The target was a bacterial protein annotated as DNA polymerase subunit beta, possibly a single domain of it. The site lay mainly along a helix near its N-terminus, where nonpolar side chains sit beside charged ones, and took in the preceding tail, a short stretch of another helix and residues near the C-terminus.

Target sequence: MTAAASVTKFGLPADVVMRLCAVFAGWPEITGVLLYGSRAKGTWRKASDIDLCLQADTLGVRDLLRIEGEIDDLLLPWKVDLSLWHQIEEEDLRGHIRRVAVELCPSDILAG

The starting binder was a nanobody (VHH) of 112 residues: EVQLVESGGGLVQAGGSLRLSCVASGIISKNGLMAWYRQPPGNERDWVATILRSYTESADSVKGRFTVSRDNAKNTLYLQMNSLEPEDTATYYCWDLRNKIWGQGTLVTVSS

The predicted pose of the binder on its target:
Amino acid sequence: MTAAASVTKFGLPADVVMRLCAVFAGWPEITGVLLYGSRAKGTWRKASDIDLCLQADTLGVRDLLRIEGEIDDLLLPWKVDLSLWHQIEEEDLRGHIRRVAVELCPSDILAG
Amino acid sequence: EVQLVESGGGLVQAGGSLRLSCVASGIISKNGLMAWYRQPPGNERDWVATILRSYTESADSVKGRFTVSRDNAKNTLYLQMNSLEPEDTATYYCWDLRNKIWGQGTLVTVSS
């Protein structure tokens, strides 16, 4: 039942992906939005989190909190776990992201 | 305040074409997310198509037949509908993410 007609290969409705990308498009410092975790591996379930890593070398934790607030305003039914690539120090996580991550947002959306 | 007004709906034969317009009476972001949804009689509102910057995405059920576009000089979002089928019969709504507002809708009826 579903979502197959409107769902991207990450198990997310295309309109939801577009709404997320609209948030990131408002931040010129973001040069990439990397999806990882179960949705990037194809092992997702309907309730799975959306694990995102931002390529945004000049942003810090206060900026991340502001972006999280903008995502919260979308009122999505999934938890969005948001991080900054340059702040991830745990090598197992960095390795996982390198192996599985895919771009969530088309590059022409992020061009400011 | 911003209001969205849809127009261009009507009765059309299957195989025909219509162009819907959504005029904004106020300031909208020319790069922001706007979308078309539709509500078939007795059913829930379904996503049809979205535009963000110049990038567009459409539901699989209308892909290749419907094209979303906008004219920033006229503050107008368009939906070009070709090869209309009776299942396209619905009230069509324009939506703006920035202001989180809907238009009043325009009825499209496709007869066989």

Residues are numbered sequentially along each chain, without an antibody numbering scheme. Every structure and outcome described here was predicted by computation, and none was measured. Each trial mutated the best design so far, called the incumbent.

In the starting model, the binder's Leu33, Thr50, Tyr55 and Glu57 surrounded target Met18, while its Leu52, Arg53 and Tyr55 met target Ile109. From CDR3, Trp95 lay against target Arg19 and Leu97 against target Leu74. The framework also took part: Tyr37 hydrogen-bonded to target Asp15 and Arg19, Trp47 touched target Ser6, Ala14 and Asp15, and the backbone of Asp60 paired with that of target Ala5.

Trial 1, Thr50Met in CDR2, scored far below the incumbent. The threonine had rested against target Met18, and with methionine the nanobody could not be placed reliably on the target. Methionine is a reasonable chemical partner for another methionine, so the difficulty may have been its length in a space suited to a short side chain.

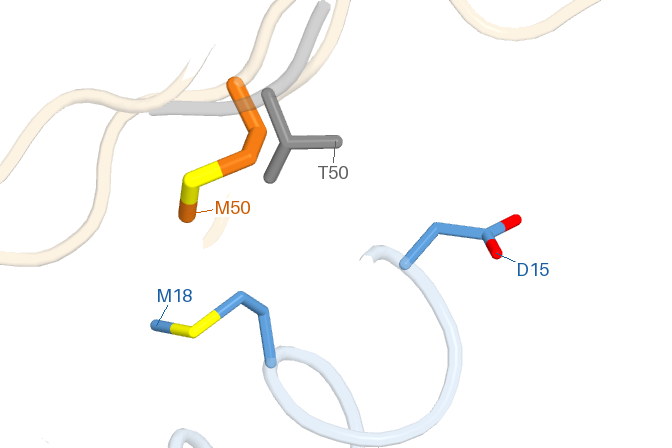
Thr50Met beside target Asp15 and Met18, with the old side chain in gray, the new one in orange and target residues in blue. The close-ups each come from a single predicted structure, whose polar contacts are dashed; only those that persist from model to model count as bonds in the text.

Trial 2 combined Arg53Asp in CDR2 with Leu97Met in CDR3, and predicted affinity decreased sharply. Arg53 had lain against target Ile109 and hydrogen-bonded to the target backbone at Ala25 and Ile109, while Leu97 had touched target Leu74. The variant gave no dependable complex. Aspartate is short and cannot donate hydrogen bonds to backbone carbonyls, a plausible cause, although the two mutations were not separated.

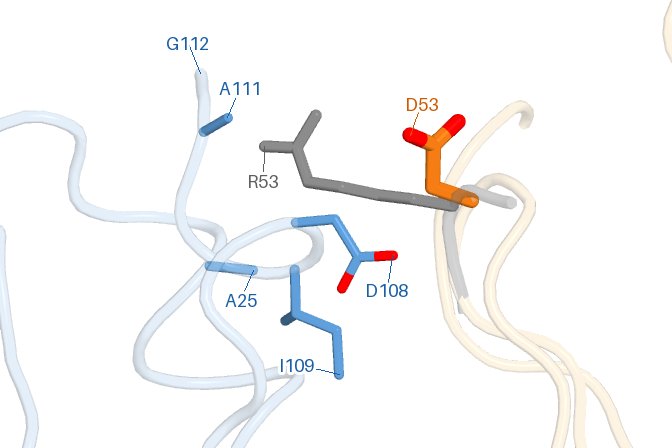
Arg53Asp, overlaid on the earlier design's pose, near target Ala25, Asp108 and Ile109.

In trial 3, Leu33Met in CDR1 and Leu97Phe in CDR3 together underperformed by a wide margin in silico. Leu33 had sat against Met18, Arg19 and Ala22 on the target helix, and Leu97 against target Leu74. Both replacements were hydrophobic, yet the binding orientation became uncertain. This suggested that shape mattered as well as nonpolar character at one or both positions.

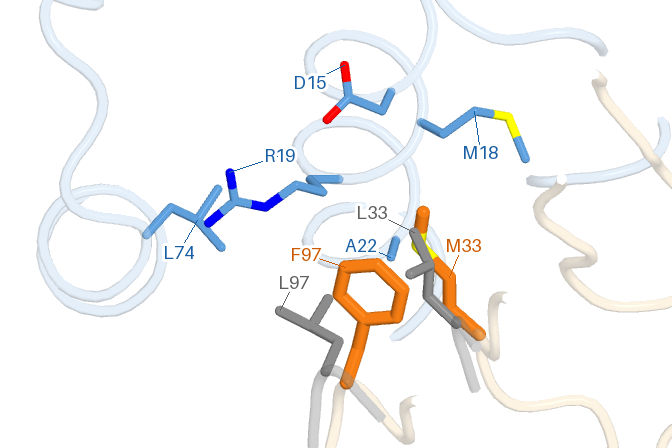
Leu33Met and Leu97Phe with target Asp15, Met18, Arg19, Ala22 and Leu74.

Trial 4 paired Thr50Met with Arg53Val, both in CDR2, and scored far below the incumbent. No trustworthy arrangement of the two chains emerged. A valine side chain could not have reproduced the arginine's hydrogen bonds to the target backbone. However, Thr50Met, next to target Met18, had already caused a large decrease alone, so this trial said little about valine.

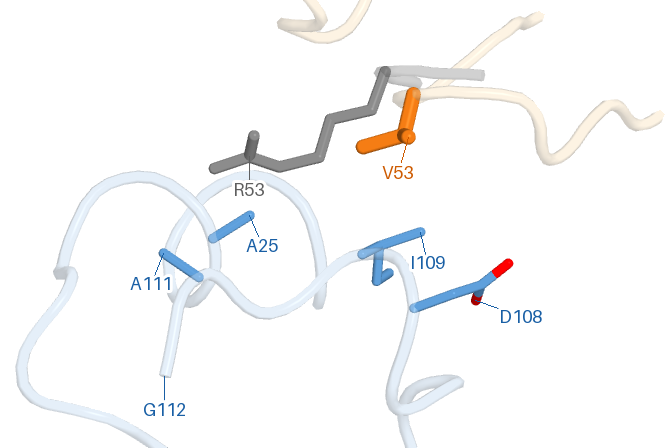
Arg53Val near target Ala25, Asp108 and Ile109.

With Leu52Tyr in CDR2, trial 5 brought a large decrease in predicted affinity. The leucine had bridged target Cys21 and Ala22 on the helix and target Ile109 near the C-terminus. The tyrosine variant had no well-defined position on the target. As the only mutation it was responsible, probably because a rigid ring with a polar tip fitted this small nonpolar patch poorly.

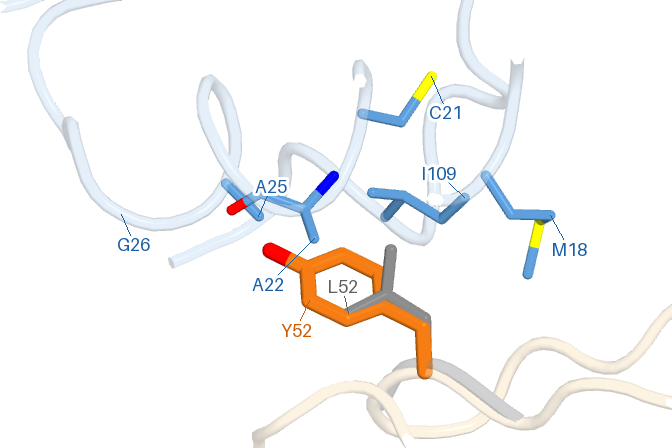
Leu52Tyr, overlaid on the earlier design's pose, among target Cys21, Ala22, Ala25 and Ile109.

Trial 6 introduced Leu33Glu in CDR1 and Lys100Asn in CDR3, and greatly underperformed the incumbent in silico. Leu33 had been central, against target Met18, Arg19 and Ala22, whereas Lys100 had only grazed target Asp73. The new complex was too uncertain to read contacts from. Burying a carboxylate in place of the leucine seemed the likelier cause, even with target Arg19 nearby, but it was not tested alone.

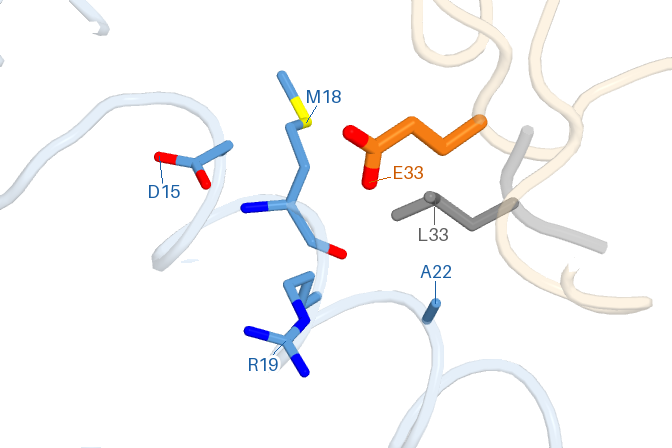
Leu33Glu facing target Asp15, Met18, Arg19 and Ala22.

Trp95Tyr, in CDR3, scored far below the incumbent in trial 7. The tryptophan had lain against target Arg19, and the tyrosine variant did not dock convincingly. An indole offers an arginine a broader face than a phenol does, so the smaller ring may have covered it less well or given less support to the neighbouring binder residues.

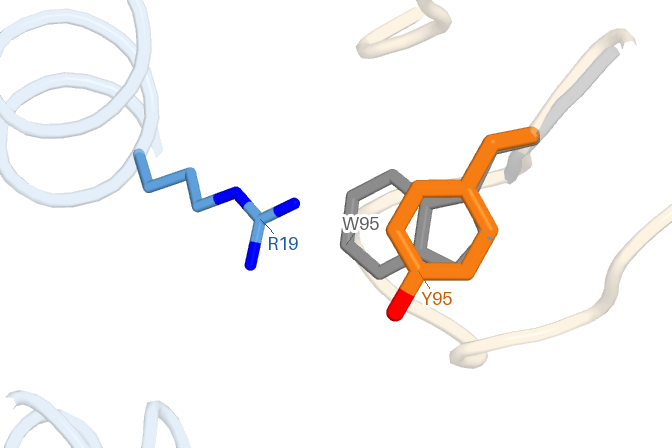
Trp95Tyr, overlaid on the earlier design's pose, next to target Arg19.

Trial 8 made Glu57Tyr in CDR2 and Lys100Arg in CDR3, and predicted affinity decreased steeply. Glu57 had flanked target Met18, and Lys100 had been at the fringe, near target Asp73. The variant's placement was unresolved. Since arginine preserved the charge at a marginal position, crowding by the new ring was the more natural suspect, though either mutation could have contributed.

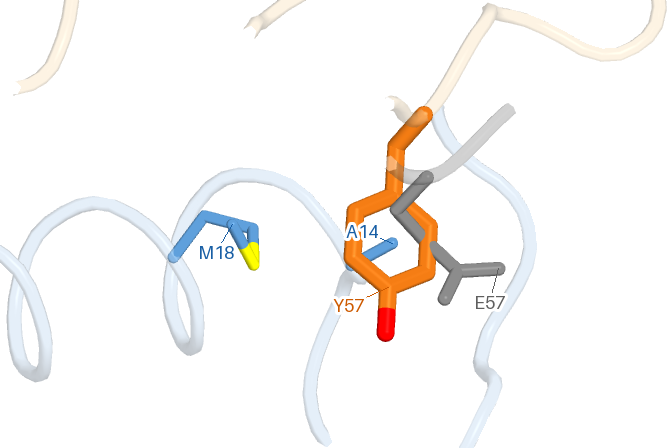
Glu57Tyr beside target Ala14 and Met18.

In trial 9, Leu33Ile in CDR1 with Leu52Glu in CDR2 underperformed heavily in silico. Between them the two leucines had covered target Met18, Arg19, Cys21, Ala22 and Ile109, and without them no reliable binding mode was found. Glutamate would have brought a charge to a nonpolar patch, and isoleucine would have moved a branch closer to the backbone. Either could have disturbed the fit.

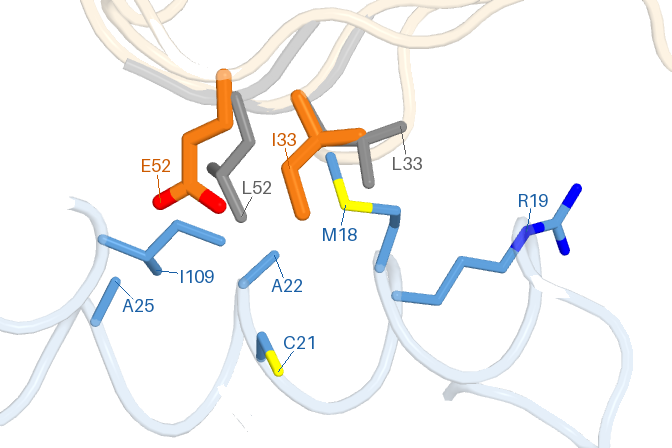
Leu52Glu and Leu33Ile, overlaid on the earlier design's pose, with target Met18, Arg19, Cys21, Ala22 and Ile109.

Trial 10, Tyr55Arg in CDR2 plus Leu97Tyr in CDR3, scored far below the incumbent. Tyr55 had spanned target Met18, Pro106 and Ile109, and Leu97 had met target Leu74. The prediction did not settle on a complex. Exchanging an aromatic ring for a charged chain over such a nonpolar surface was probably costly, but its effect could not be separated from the added bulk in CDR3.

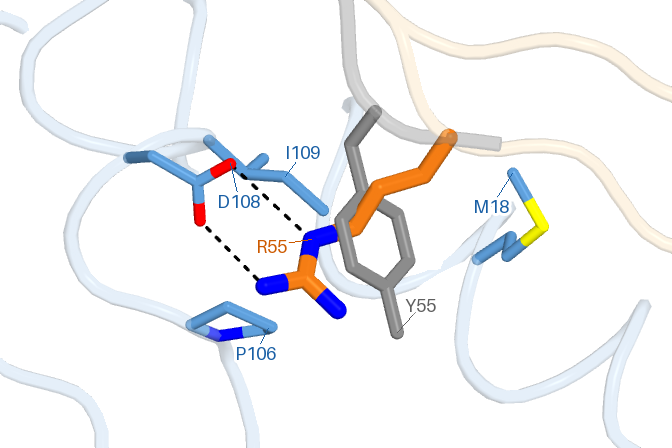
Tyr55Arg near target Met18, Pro106, Asp108 and Ile109.

Trial 11 made Lys30Arg in CDR1, and predicted affinity was essentially unchanged. Neither side chain kept up a contact with the target, which was consistent with a neutral exchange of one positive residue for another. The starting design remained the incumbent.

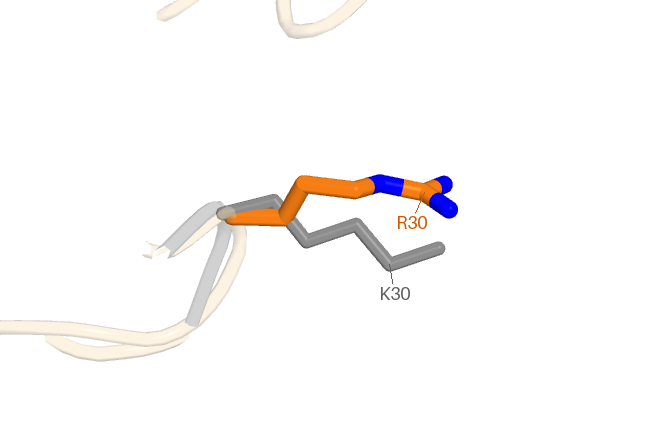
Lys30Arg, with no target residue close enough to be drawn.

Trial 12 combined Arg53Lys in CDR2 with Asn99Ser in CDR3, and outperformed the incumbent in silico. Like the arginine, Lys53 lay against target Ile109 and hydrogen-bonded to its backbone, but the bond to target Ala25 was gone. Binder position 99 had no lasting contact before or after. The contacts therefore did not explain the gain, and neither mutation could be credited alone. Both were carried forward in the new incumbent.

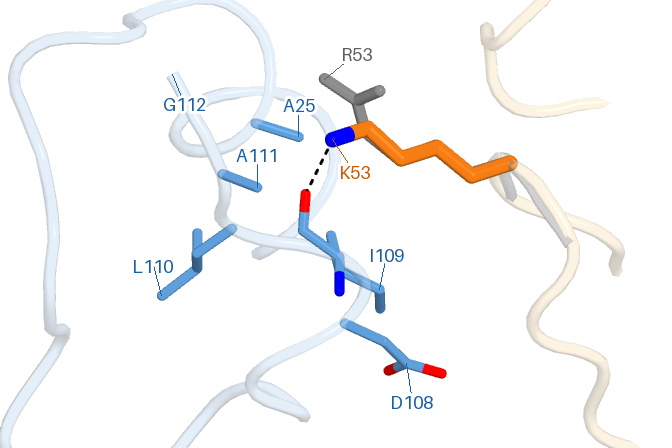
Arg53Lys near target Ala25 and the stretch from Asp108 to Gly112.

In trial 13, Leu33Val in CDR1 and Tyr55Lys in CDR2 produced a large decrease in predicted affinity. Both original residues had bordered target Met18, with Tyr55 also reaching target Pro106 and Ile109. The variant could not be positioned with any certainty. Valine is shorter than leucine and lysine lacks a flat ring, so the pair probably removed nonpolar cover from the centre of the site.

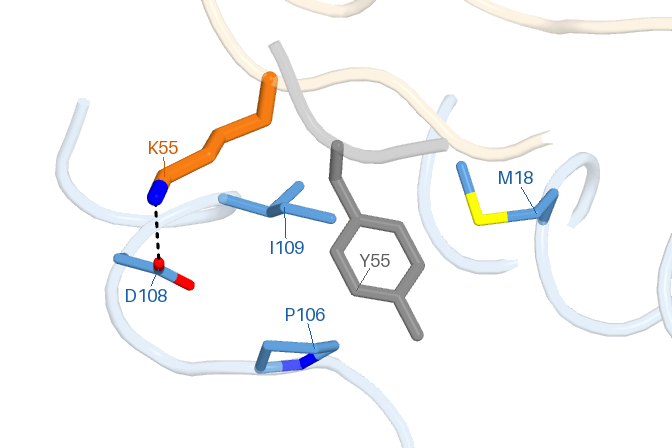
Tyr55Lys with target Met18, Pro106, Asp108 and Ile109.

Trial 14 applied Thr50Met to the current incumbent and scored far below it. This time the complex could be interpreted, and Met50 touched target Met18 just as the threonine had. That contact did not account for the loss, but the outcome agreed with trial 1 and with the idea that room at this position was limited.

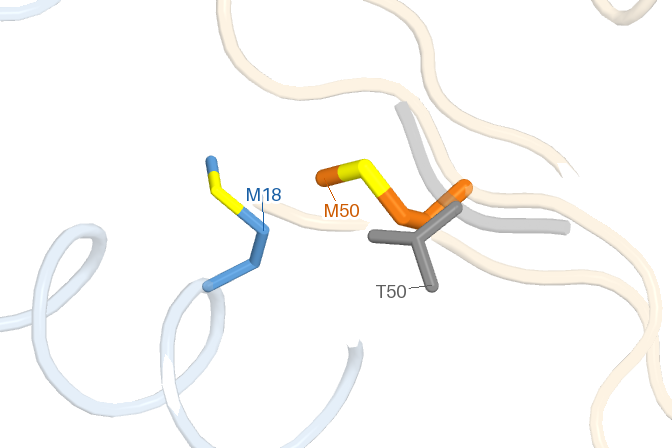
Thr50Met against target Met18.

Trial 15 made Tyr55Trp in CDR2, and predicted affinity increased. The tryptophan kept the tyrosine's contacts with target Met18, Pro106 and Ile109 and extended to target Val17 and Cys21. The larger ring appeared to fill the nonpolar surface between the helix and the C-terminal segment more completely.

Elsewhere, binder Glu57 gained a contact with target Ala14 as binder Trp47 lost its own. Target Ser6 also acquired hydrogen bonds to binder Asp60 and to the backbone of binder Ser58. As the sole mutation, Tyr55Trp could be credited with the gain, and it joined the incumbent.

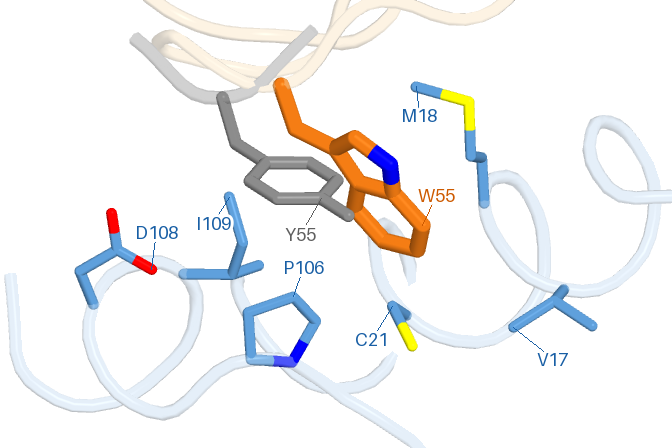
Tyr55Trp among target Val17, Met18, Cys21, Pro106 and Ile109.

Thr50Tyr and Ser54Leu, both in CDR2, greatly underperformed in silico in trial 16. Tyr50 reached target Asp15 and Arg19 as well as Met18, while Leu54 gave up the serine's faint contact with target Asp108. Meanwhile binder Leu52 parted from target Cys21, binder Trp95 from target Arg19, and binder Ser58 lost its backbone hydrogen bond to target Ser6. The bulky tyrosine may have won its contacts by displacing its neighbours, although a cost from Ser54Leu could not be excluded.

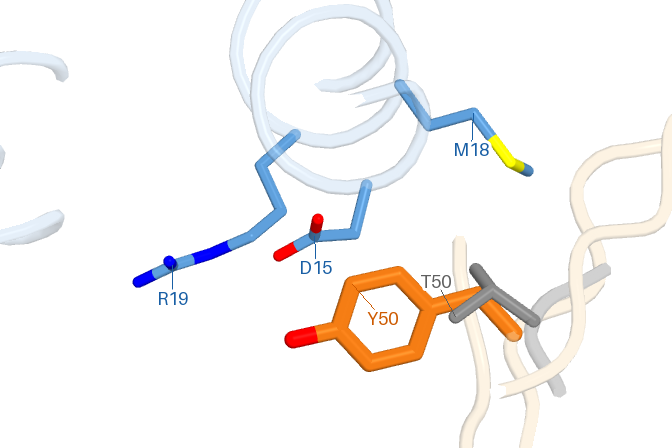
Thr50Tyr facing target Asp15, Met18 and Arg19.

Trial 17, Asn31Gly in CDR1 with Leu97Glu in CDR3, scored above the incumbent. Where Leu97 had touched target Leu74, Glu97 lay along target Arg19 and formed a salt bridge with it. That arginine lost its contact with binder Trp95 and now had the like charge of binder Lys100 close by. The salt bridge plausibly outweighed these drawbacks. Binder position 31 had no persistent contact in either form, but glycine could have altered the loop, so the credit remained with the pair. Both mutations were kept.

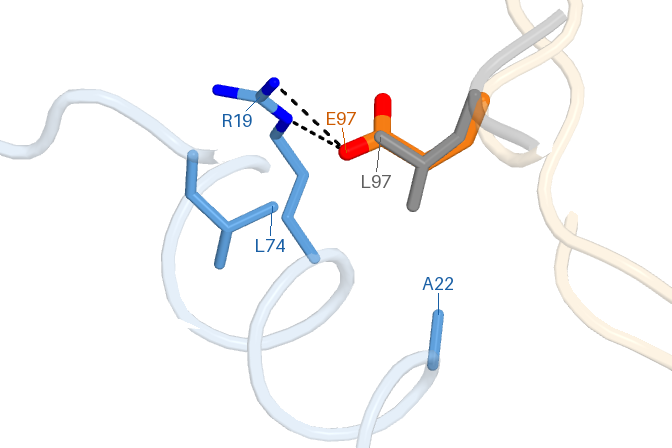
Leu97Glu with target Arg19, Ala22 and Leu74.

Trial 18 introduced Leu52Pro in CDR2 and Glu97Pro in CDR3, and predicted affinity decreased greatly. Leu52 had covered target Cys21, Ala22 and Ile109, and Glu97 had paired with target Arg19. No credible complex was obtained. Proline offers neither the leucine's reach nor the glutamate's charge, and its constrained backbone may also have distorted either loop.

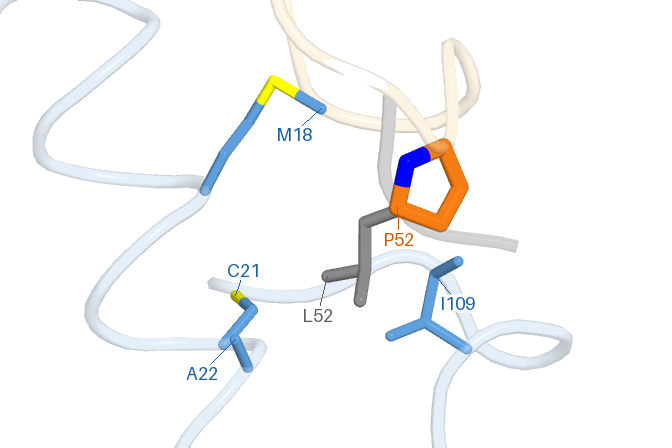
Leu52Pro, overlaid on the earlier design's pose, near target Met18, Cys21, Ala22 and Ile109.

The best design overall came from trial 17 and carried Asn31Gly, Arg53Lys, Tyr55Trp, Leu97Glu and Asn99Ser. It far outperformed the starting design in silico, and its interface was predicted with confidence.

Final sequence: EVQLVESGGGLVQAGGSLRLSCVASGIISKGGLMAWYRQPPGNERDWVATILKSWTESADSVKGRFTVSRDNAKNTLYLQMNSLEPEDTATYYCWDERSKIWGQGTLVTVSS

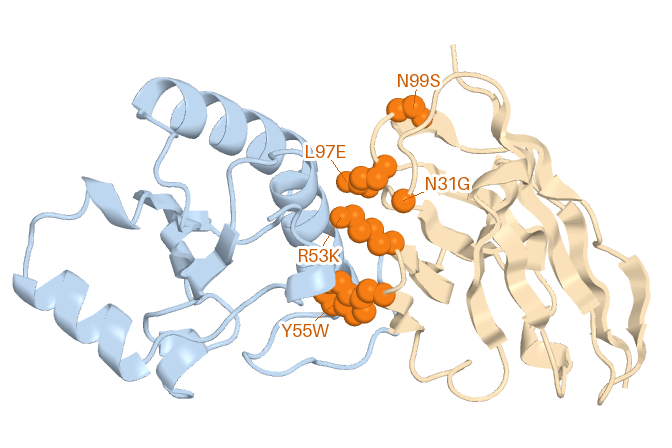
The whole final complex, with the target in pale blue, the binder in pale orange and the side chains that differ from the start as orange spheres.

The predictions favored a binder that closely covered the nonpolar surface around target Met18, Cys21, Ala22 and Ile109. On the binder, this meant leucines at 33 and 52, a small threonine at 50 and a large aromatic at 55, where tryptophan gave the only gain traceable to a single mutation. Around that core, the best design had Lys53 hydrogen-bonded to the backbone of target Ile109, Glu57 against target Ala14 and Met18, and an acidic Glu97 opposite target Arg19. The binder's Trp47, Ala59, Asp60 and Lys63 held the target's N-terminal tail, though none of them was varied.

The predictions disfavored a longer side chain at binder position 50 and tyrosine at 52. They also disfavored tyrosine at 95, at least while the tryptophan there still met target Arg19. Charges at binder positions 33, 52 or 55, other replacements for Leu33, aspartate or valine at 53, tyrosine at 57 and prolines in the contact loops all belonged to designs that scored far lower, but only in paired mutations, which made them less certain things to avoid.